# Mutating a minibinder against a Desulfovibrio universal stress protein

The starting design was a 63-residue minibinder that laid its third strand alongside a strand of its target, a universal stress protein from Desulfovibrio.

Starting design: MTERERWREYAARARRHLRKHPGRDDVRFRVRPREFTEDYVILEVEVELDGDWLELYFNLPAP

Target: MSYERVLLPVSGKHSGERALKALSQARKLDPREIILLHAVAPSVGSPMPNLTSDKQDVTVKAEALLAPLAAELDHAGIAHQTVILHGLPVETIVKTAREMDAEAIVMFSDGHDDLADKLFGSITEHVLRSTPLPVLVVRQ

Co-folded model of the target and the binder:
Amino acid sequence: MSYERVLLPVSGKHSGERALKALSQARKLDPREIILLHAVAPSVGSPMPNLTSDKQDVTVKAEALLAPLAAELDHAGIAHQTVILHGLPVETIVKTAREMDAEAIVMFSDGHDDLADKLFGSITEHVLRSTPLPVLVVRQ
Amino acid sequence: MTERERWREYAARARRHLRKHPGRDDVRFRVRPREFTEDYVILEVEVELDGDWLELYFNLPAP
Repeated sequence: MSYERVLLPVSGKHSGERALKALSQARKLDPREIILLHAVAPSVGSPMPNLTSDKQDVTVKAEALLAPLAAELDHAGIAHQTVILHGLPVETIVKTAREMDAEAIVMFSDGHDDLADKLFGSITEHVLRSTPLPVLVVRQ
Repeated sequence: MTERERWREYAARARRHLRKHPGRDDVRFRVRPREFTEDYVILEVEVELDGDWLELYFNLPAP
């Protein structure tokens, strides 16, 4: 399979080794370019009383989350972009894939269920229904 | 066209897309329906590449 551009969304929940596994699977699609995306969910007045400073830290944390993946792609000589956007995950993933002309989306999913159609986490399931693009689903 | 014939057509489209990968004549595919509605169908396509099974999903318009 040969794709010009593949979108790989990375969540804080699925970072580290899980994100590297998803990247390894994305590379099997033989992409010319990988877009590394992190969608920063809106802050909902969550109680963070142990945080006295505010948070350009959100951007710094998002960059740190994506940096190991970007380094792996640099070592492999694969073109890539890092994109950090604020928004709800499903909407941000689908919109970014369209606006950046991605040809496939790679999703890590931690949900599975042998019954019915509950094989994915909620975000992956909604993305599958919201995009015409092929979606590669990566599991643990 | 029957539902079974439509399913085979969608599976054939998915297989043709996957076979465009150069140099891979022995790539195995397994296509299964995941979801059918009046508006779309979701197909699960499992592809064996380099000893790993990849799970691809295609959302195609219903005929």

Binder Glu55 and Tyr57 formed backbone hydrogen bonds with target Val137 and Val135, while binder Leu56 and Phe58 rested against target Leu136 and Pro134. On the flanks, binder Glu35 and Asp52 formed salt bridges with target Arg129 and Lys28, and the binder's helix met the target's N-terminus.

All structures were predicted, and all outcomes were computed from their interfaces rather than measured. Each trial mutated the best binder so far, called the parent, and was compared with it.

## Trial 1: p.His21Phe

His21, in the binder's helix, touched target Met1. Phenylalanine left predicted binding about the same and was not kept. The new ring lay against target Ser2, Tyr3 and Leu29, while binder Arg34 left target Phe120, perhaps an even exchange.

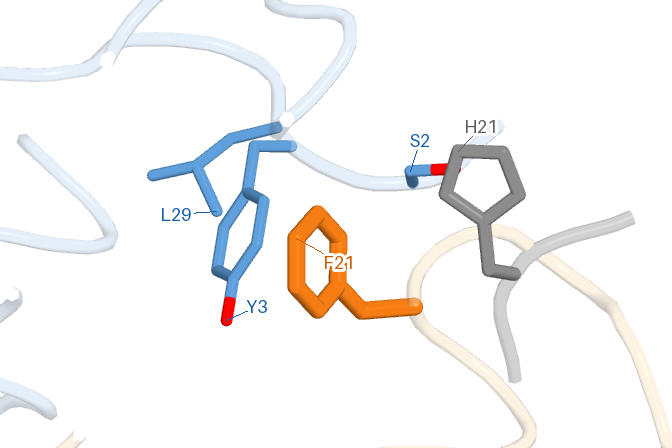
The p.His21Phe site near target Ser2, Tyr3 and Leu29, with the old binder laid onto the new pose, the old side chain gray, the new one orange and target residues blue. These views use one predicted model apiece and draw its polar contacts as dashes; only those that persist from model to model count as bonds in the text.

## Trial 2: p.Tyr57Glu

Binder Tyr57, on the third strand, nestled against target Phe120, Leu128 and Val137. By the model, glutamate made the design far less likely to bind. It kept the backbone pairing and formed a salt bridge with target Arg139, but lost Phe120 and approached the target's like-charged Glu125. A carboxylate probably suited this hydrophobic patch poorly.

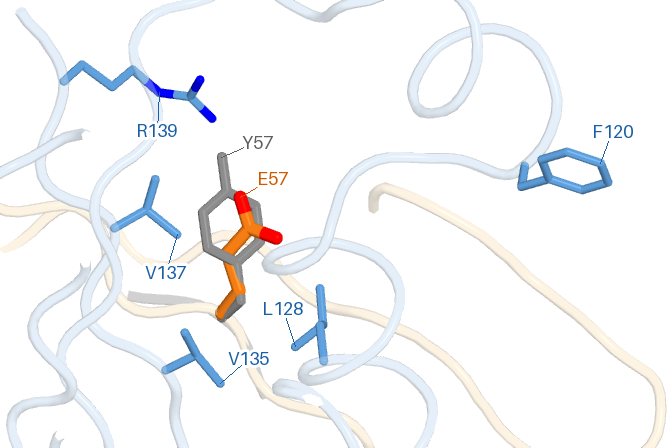
The p.Tyr57Glu site with target Phe120, Leu128, Val137 and Arg139.

## Trial 3: p.Arg34His/p.Tyr57Phe

Arg34, on the binder's first strand, shared target Phe120 with Tyr57. Together the mutations were predicted to impair binding. Phe57 preserved the tyrosine's contacts, whereas His34 had no steady partner. That suggested a cost at position 34, although neither change was isolated.

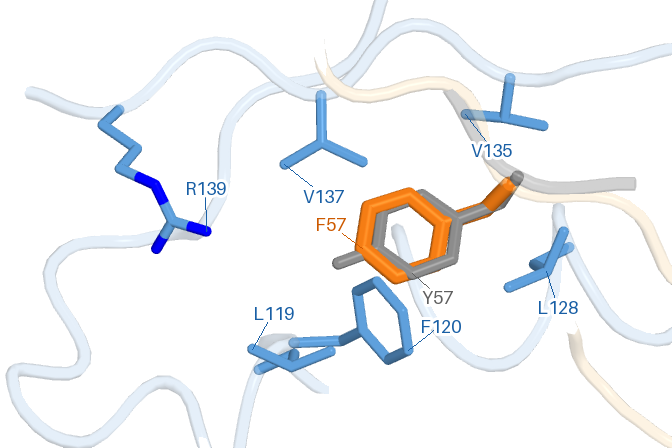
The p.Tyr57Phe site with target Leu119, Phe120, Leu128 and Val137.

## Trial 4: p.Arg34Pro

Binder Arg34, which touched target Phe120, was changed to proline. The variant was less likely to bind, by the model. Pro34 made no lasting contact, and the salt bridge from binder Glu35 to target Arg129 disappeared. Proline may have distorted the strand, outweighing new contacts such as binder Tyr40 against Arg129.

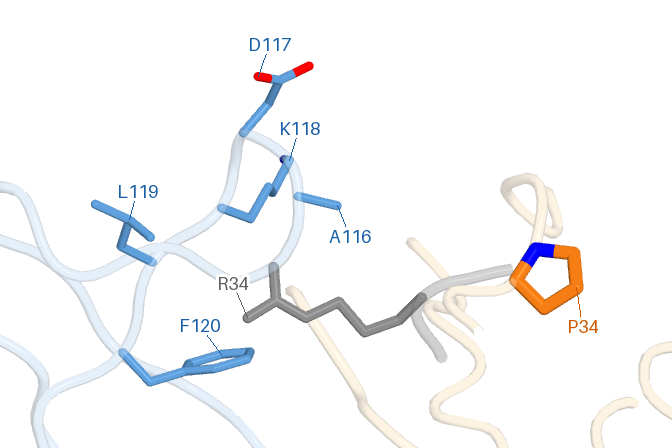
The p.Arg34Pro site beside target Lys118, Leu119 and Phe120.

## Trial 5: p.His21Lys

Lysine replaced binder His21, the helix residue beside target Met1. This was predicted to improve binding, and the variant became the parent. Lys21 formed a salt bridge with target Asp30, while binder His17 engaged target Tyr3 and binder Arg19 reached target Ser2 and Tyr3. A flexible positive side chain probably helped settle the helix near acidic target residues.

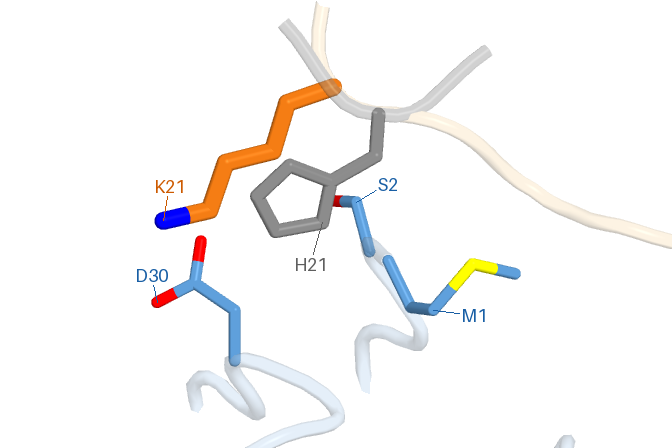
The p.His21Lys site with target Met1, Ser2 and Asp30.

## Trial 6: p.Leu56Gly

Leu56, midway along the binder's pairing strand, leaned on target Leu136. Glycine was predicted to impair binding severely, and the binder could not be placed reliably. Removing the side chain probably sacrificed hydrophobic burial and loosened the strand.

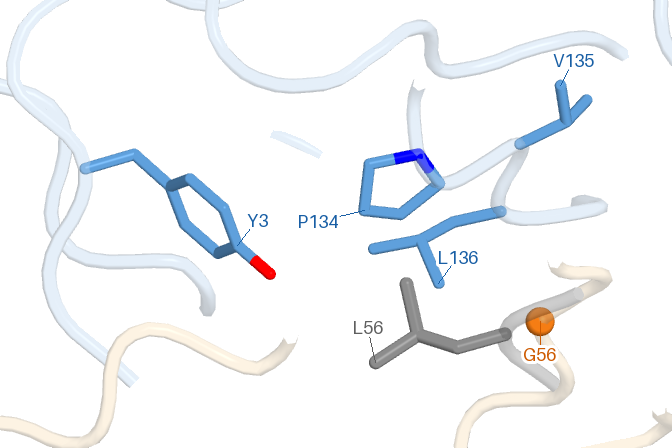
The p.Leu56Gly site with target Tyr3, Pro134, Val135 and Leu136.

## Trial 7: p.Leu18Phe/p.Tyr57Phe

Binder Leu18 touched target Met1 from the helix, and binder Tyr57 covered target Phe120, Leu128 and Val137. By the model, the double mutant was less likely to bind. Both phenylalanines kept those partners, but binder Arg19 lost target Ser2 and Tyr3 as the helix contacts rearranged. That shift may have mattered, though neither mutation could be blamed alone.

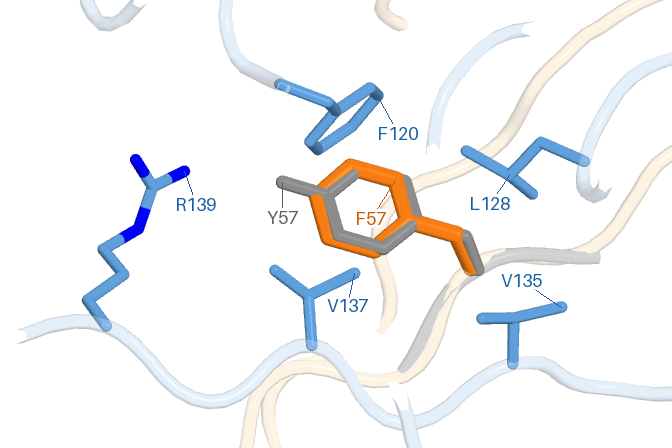
The p.Tyr57Phe site with target Phe120, Leu128, Val137 and Arg139.

## Trial 8: p.Leu56Pro

Proline took the place of binder Leu56, against target Leu136. The design became far less likely to bind, by the model, and no trustworthy pose emerged. Proline lacks an amide hydrogen and restricts the backbone, so it probably disrupted the pairing strand.

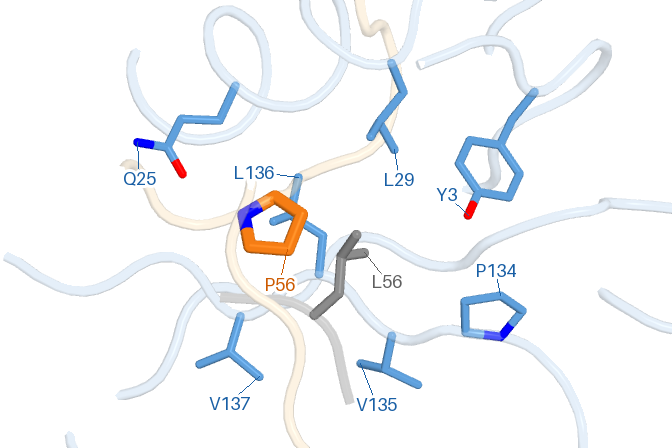
The p.Leu56Pro variant laid onto the parent's pose, near target Leu29, Val135 and Leu136.

## Trial 9: p.Asp50Asn

Asp50, in a binder loop, only grazed target Lys28. Its neutral counterpart, asparagine, was predicted to impair binding. Asn50 held no steady contact, and binder His17 and Arg19 lost interactions with target Tyr3. Weaker attraction to Lys28 was plausible, but the local contacts explained little.

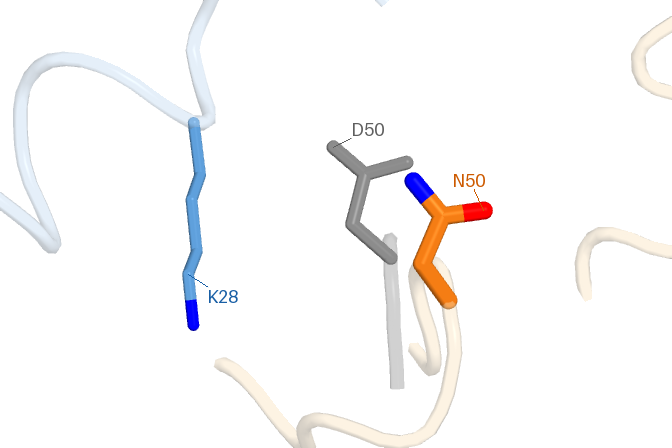
The p.Asp50Asn site with target Lys28.

## Trial 10: p.Arg19Val

From the helix, binder Arg19 made a backbone hydrogen bond with target Ser2, touched Tyr3 and formed a salt bridge with Glu103. Valine made binding less likely, by the model. Val19 retained none of these interactions, and neighbouring helix contacts also fell away. A short, branched residue may have supported this helix arrangement poorly.

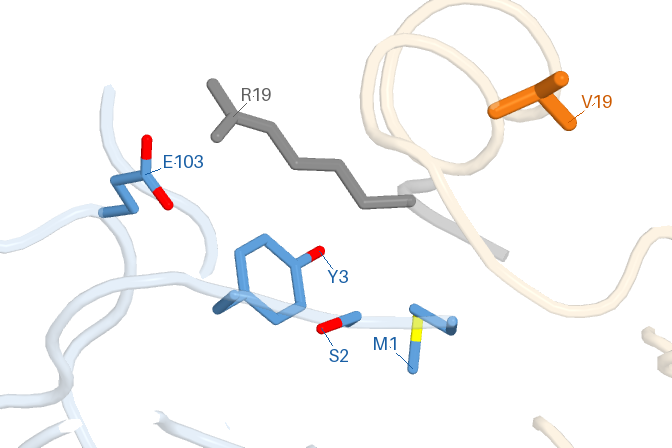
The p.Arg19Val site with target Ser2, Tyr3 and Glu103.

## Trial 11: p.Arg19Gln/p.Pro22Leu

Binder Arg19 engaged target Ser2, Tyr3 and Glu103, while Pro22, further along the helix, had no steady partner. The pair was predicted to improve binding, and both mutations were carried forward. Gln19 made no lasting contact, and Leu22 merely brushed target Met1 and Tyr3. However, binder His17 now reached target Pro134, and binder Lys21 lay against Tyr3. Replacing proline may have let the helix reseat, but the mutations were not tested separately.

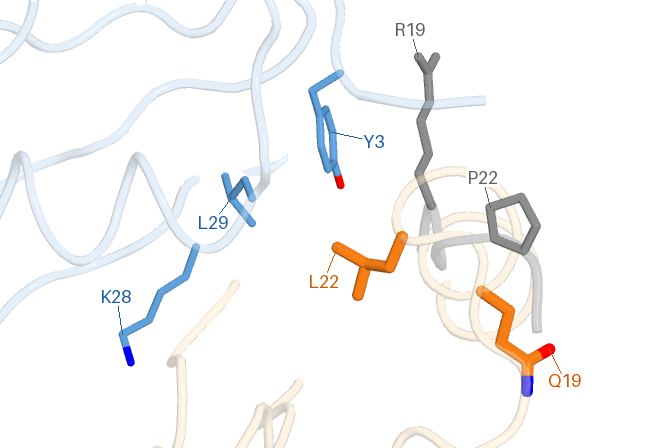
The p.Arg19Gln/p.Pro22Leu sites near target Tyr3, Lys28 and Leu29, with the old binder laid onto the new pose.

## Trial 12: p.Lys21Phe/p.Tyr57Ala

In this parent, binder Lys21 touched target Tyr3 and paired with Glu103, while binder Tyr57 still covered the hydrophobic patch. A large impairment of binding was predicted. Phe21 met target Met1, Tyr3 and Glu103 without a salt bridge, and the side chain of Ala57 fell short of target Val137. Lost charge pairing and reduced burial could both have contributed.

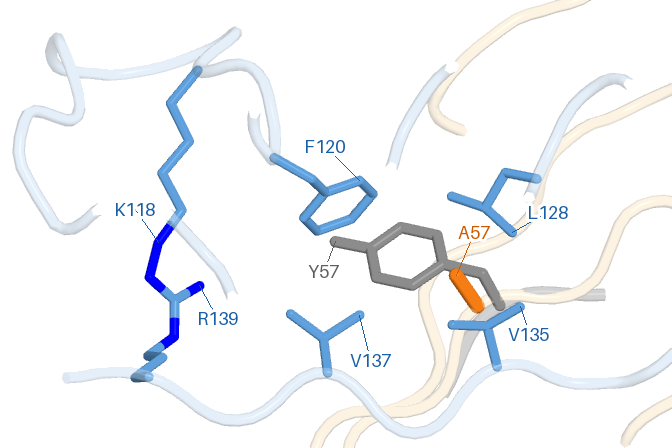
The p.Tyr57Ala site with target Phe120, Leu128 and Val137.

## Trial 13: p.Glu44Trp/p.Asn59Tyr

Glu44, on the binder's second strand, formed a salt bridge with target Lys118; Asn59, on its third, hydrogen-bonded to the backbone of target Leu128 and Arg129. By the model, the variant was about as likely to bind, so the parent stayed. Trp44 rested on Lys118 and Tyr59 on Arg129, suggesting that aromatic packing roughly offset the lost polar interactions.

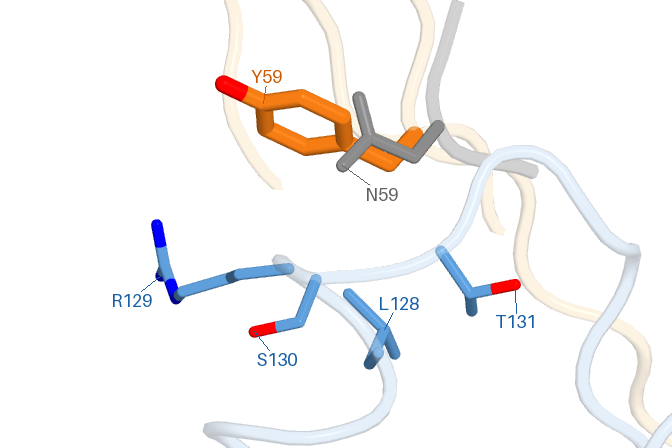
The p.Asn59Tyr site with target Leu128, Arg129, Ser130 and Thr131.

## Trial 14: p.Asn59Arg

Binder Asn59, bonded to the backbone of target Leu128 and Arg129, became arginine. Predicted binding was essentially unchanged, and the mutation was not retained. Arg59 bonded to the backbone of target Arg129 and Thr131 instead, apparently a comparable arrangement.

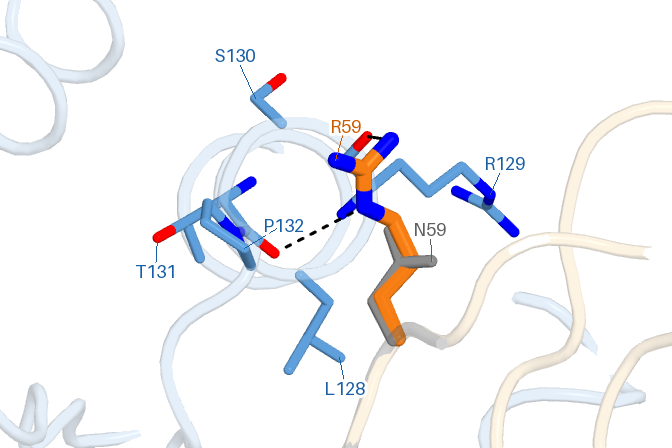
The p.Asn59Arg site with target Leu128, Arg129 and Thr131.

## Trial 15: p.Lys21Gln

Binder Lys21 lay against target Tyr3 and formed a salt bridge with Glu103. Glutamine was predicted to impair binding. Gln21 kept Tyr3 and added a backbone hydrogen bond with target Ser2, but lost the salt bridge, which suggested that the positive charge mattered.

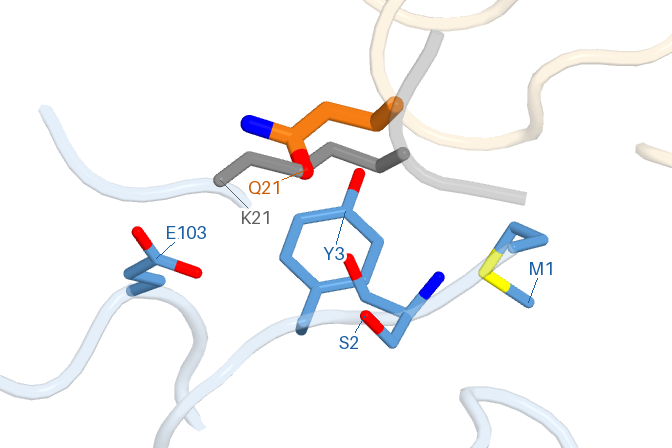
The p.Lys21Gln site with target Ser2, Tyr3 and Glu103.

## Trial 16: p.Glu55Pro

On the binder's third strand, Glu55 paired with the backbone of target Val137, touched Lys118 and formed a salt bridge with Arg139. With proline, the design was less likely to bind, by the model. Pro55 kept a backbone bond to Val137 and still touched Arg139, but the salt bridge and Lys118 contact vanished. Losing an acid between basic residues probably hurt, perhaps alongside backbone strain.

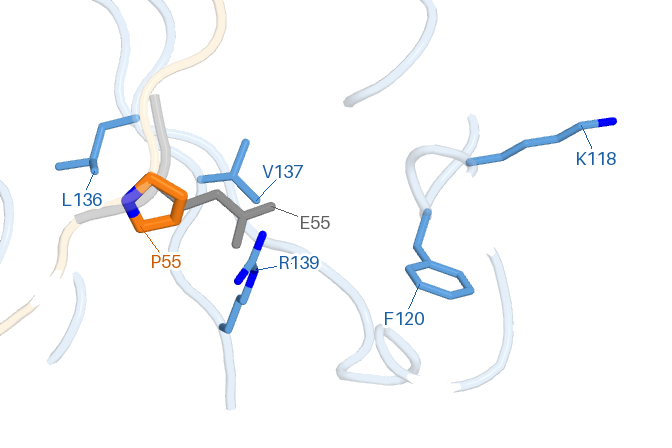
The p.Glu55Pro site with target Lys118, Val137 and Arg139.

## Trial 17: p.Tyr57Ile

Isoleucine replaced binder Tyr57 against target Phe120, Leu128 and Val137. It was predicted neither to improve nor to impair binding appreciably, and tyrosine stayed. Ile57 lost Val137 but held Phe120, Leu128 and the backbone pairing. A bulky hydrophobic side chain seemed sufficient here, even without a ring.

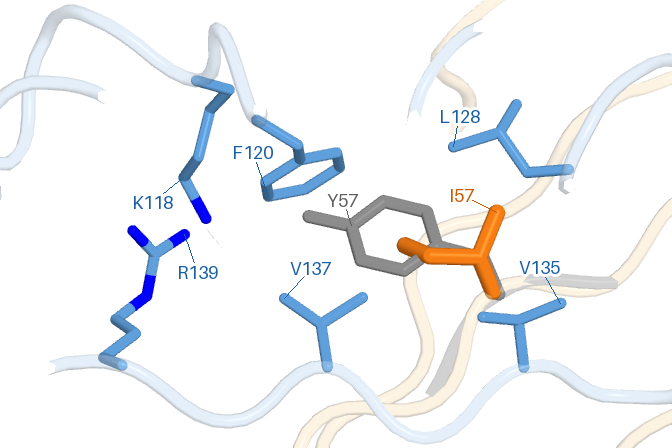
The p.Tyr57Ile site with target Phe120, Leu128, Val135 and Val137.

## Trial 18: p.His17Phe

His17, in the binder's helix, hydrogen-bonded to target Tyr3 and touched Pro134. By the model, phenylalanine made binding less likely. Phe17 still met Pro134, but its nonpolar ring could not supply the hydrogen bond, the probable source of the loss.

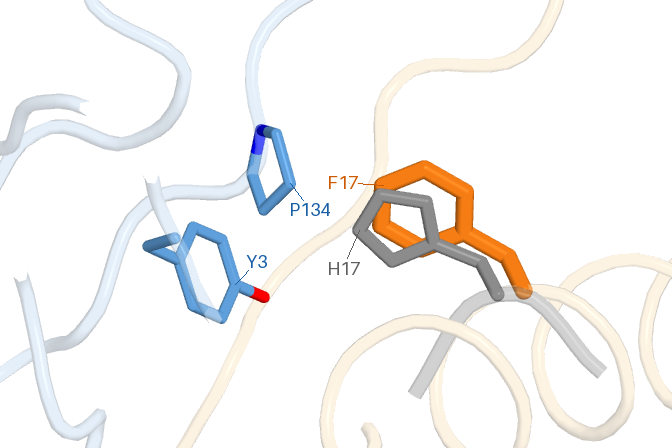
The p.His17Phe site with target Tyr3 and Pro134.

## Trial 19: p.Leu56Phe

Binder Leu56, resting on target Leu136, was changed to phenylalanine. The mutation was predicted to improve binding and was kept. Phe56 spanned target Leu136 and Leu29, and binder Leu22 also settled against Leu29. The larger ring probably filled hydrophobic space between the target's strand and helix, outweighing the contacts that binder Arg34 lost.

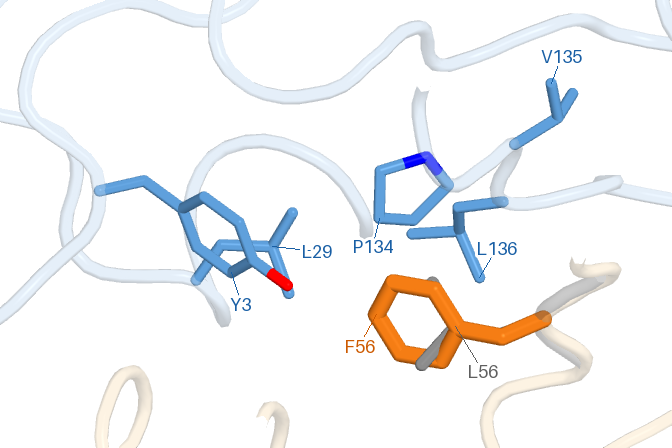
The p.Leu56Phe site with target Tyr3, Leu29 and Leu136.

## The design with p.Arg19Gln/p.His21Lys/p.Pro22Leu/p.Leu56Phe

The best design overall combined these mutations. By the model, it was far more likely to bind than the starting design, and its interface was predicted with confidence.

Final design: MTERERWREYAARARRHLQKKLGRDDVRFRVRPREFTEDYVILEVEVELDGDWLEFYFNLPAP

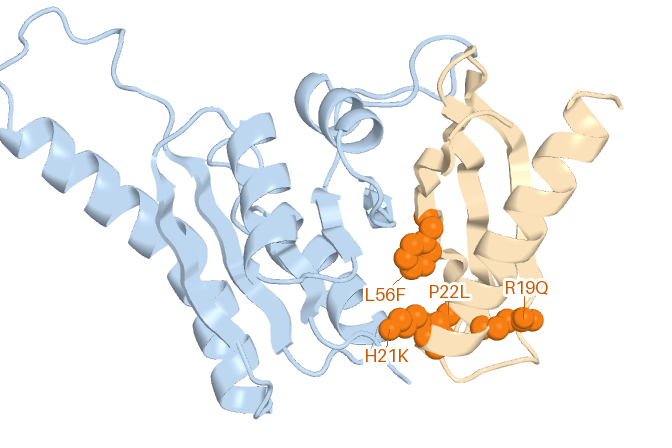
The whole final complex, with the target pale blue, the binder pale orange and side chains that differ from the start as orange spheres.

## What this target wants from a binder

The predictions favored an intact binder strand paired with target Val135 and Val137, carrying large hydrophobic side chains. Phenylalanine did best at binder position 56, reaching target Leu29 and Leu136, while tyrosine or isoleucine served at 57, against target Phe120 and Leu128.

Around that core, they favored specific polar partners: glutamate at binder position 55 for target Arg139, histidine at 17 for target Tyr3, and lysine at 21 for target Glu103. Binder Gln19 and Leu22 were favored as a pair, and positions 44 and 59 tolerated the substitutions tried.

The predictions argued most strongly against glycine or proline at binder position 56, glutamate at 57, and Phe21 combined with Ala57. They also disfavored proline at 34 or 55, valine at 19, phenylalanine at 17, and neutral amides in place of binder Lys21 or Asp50.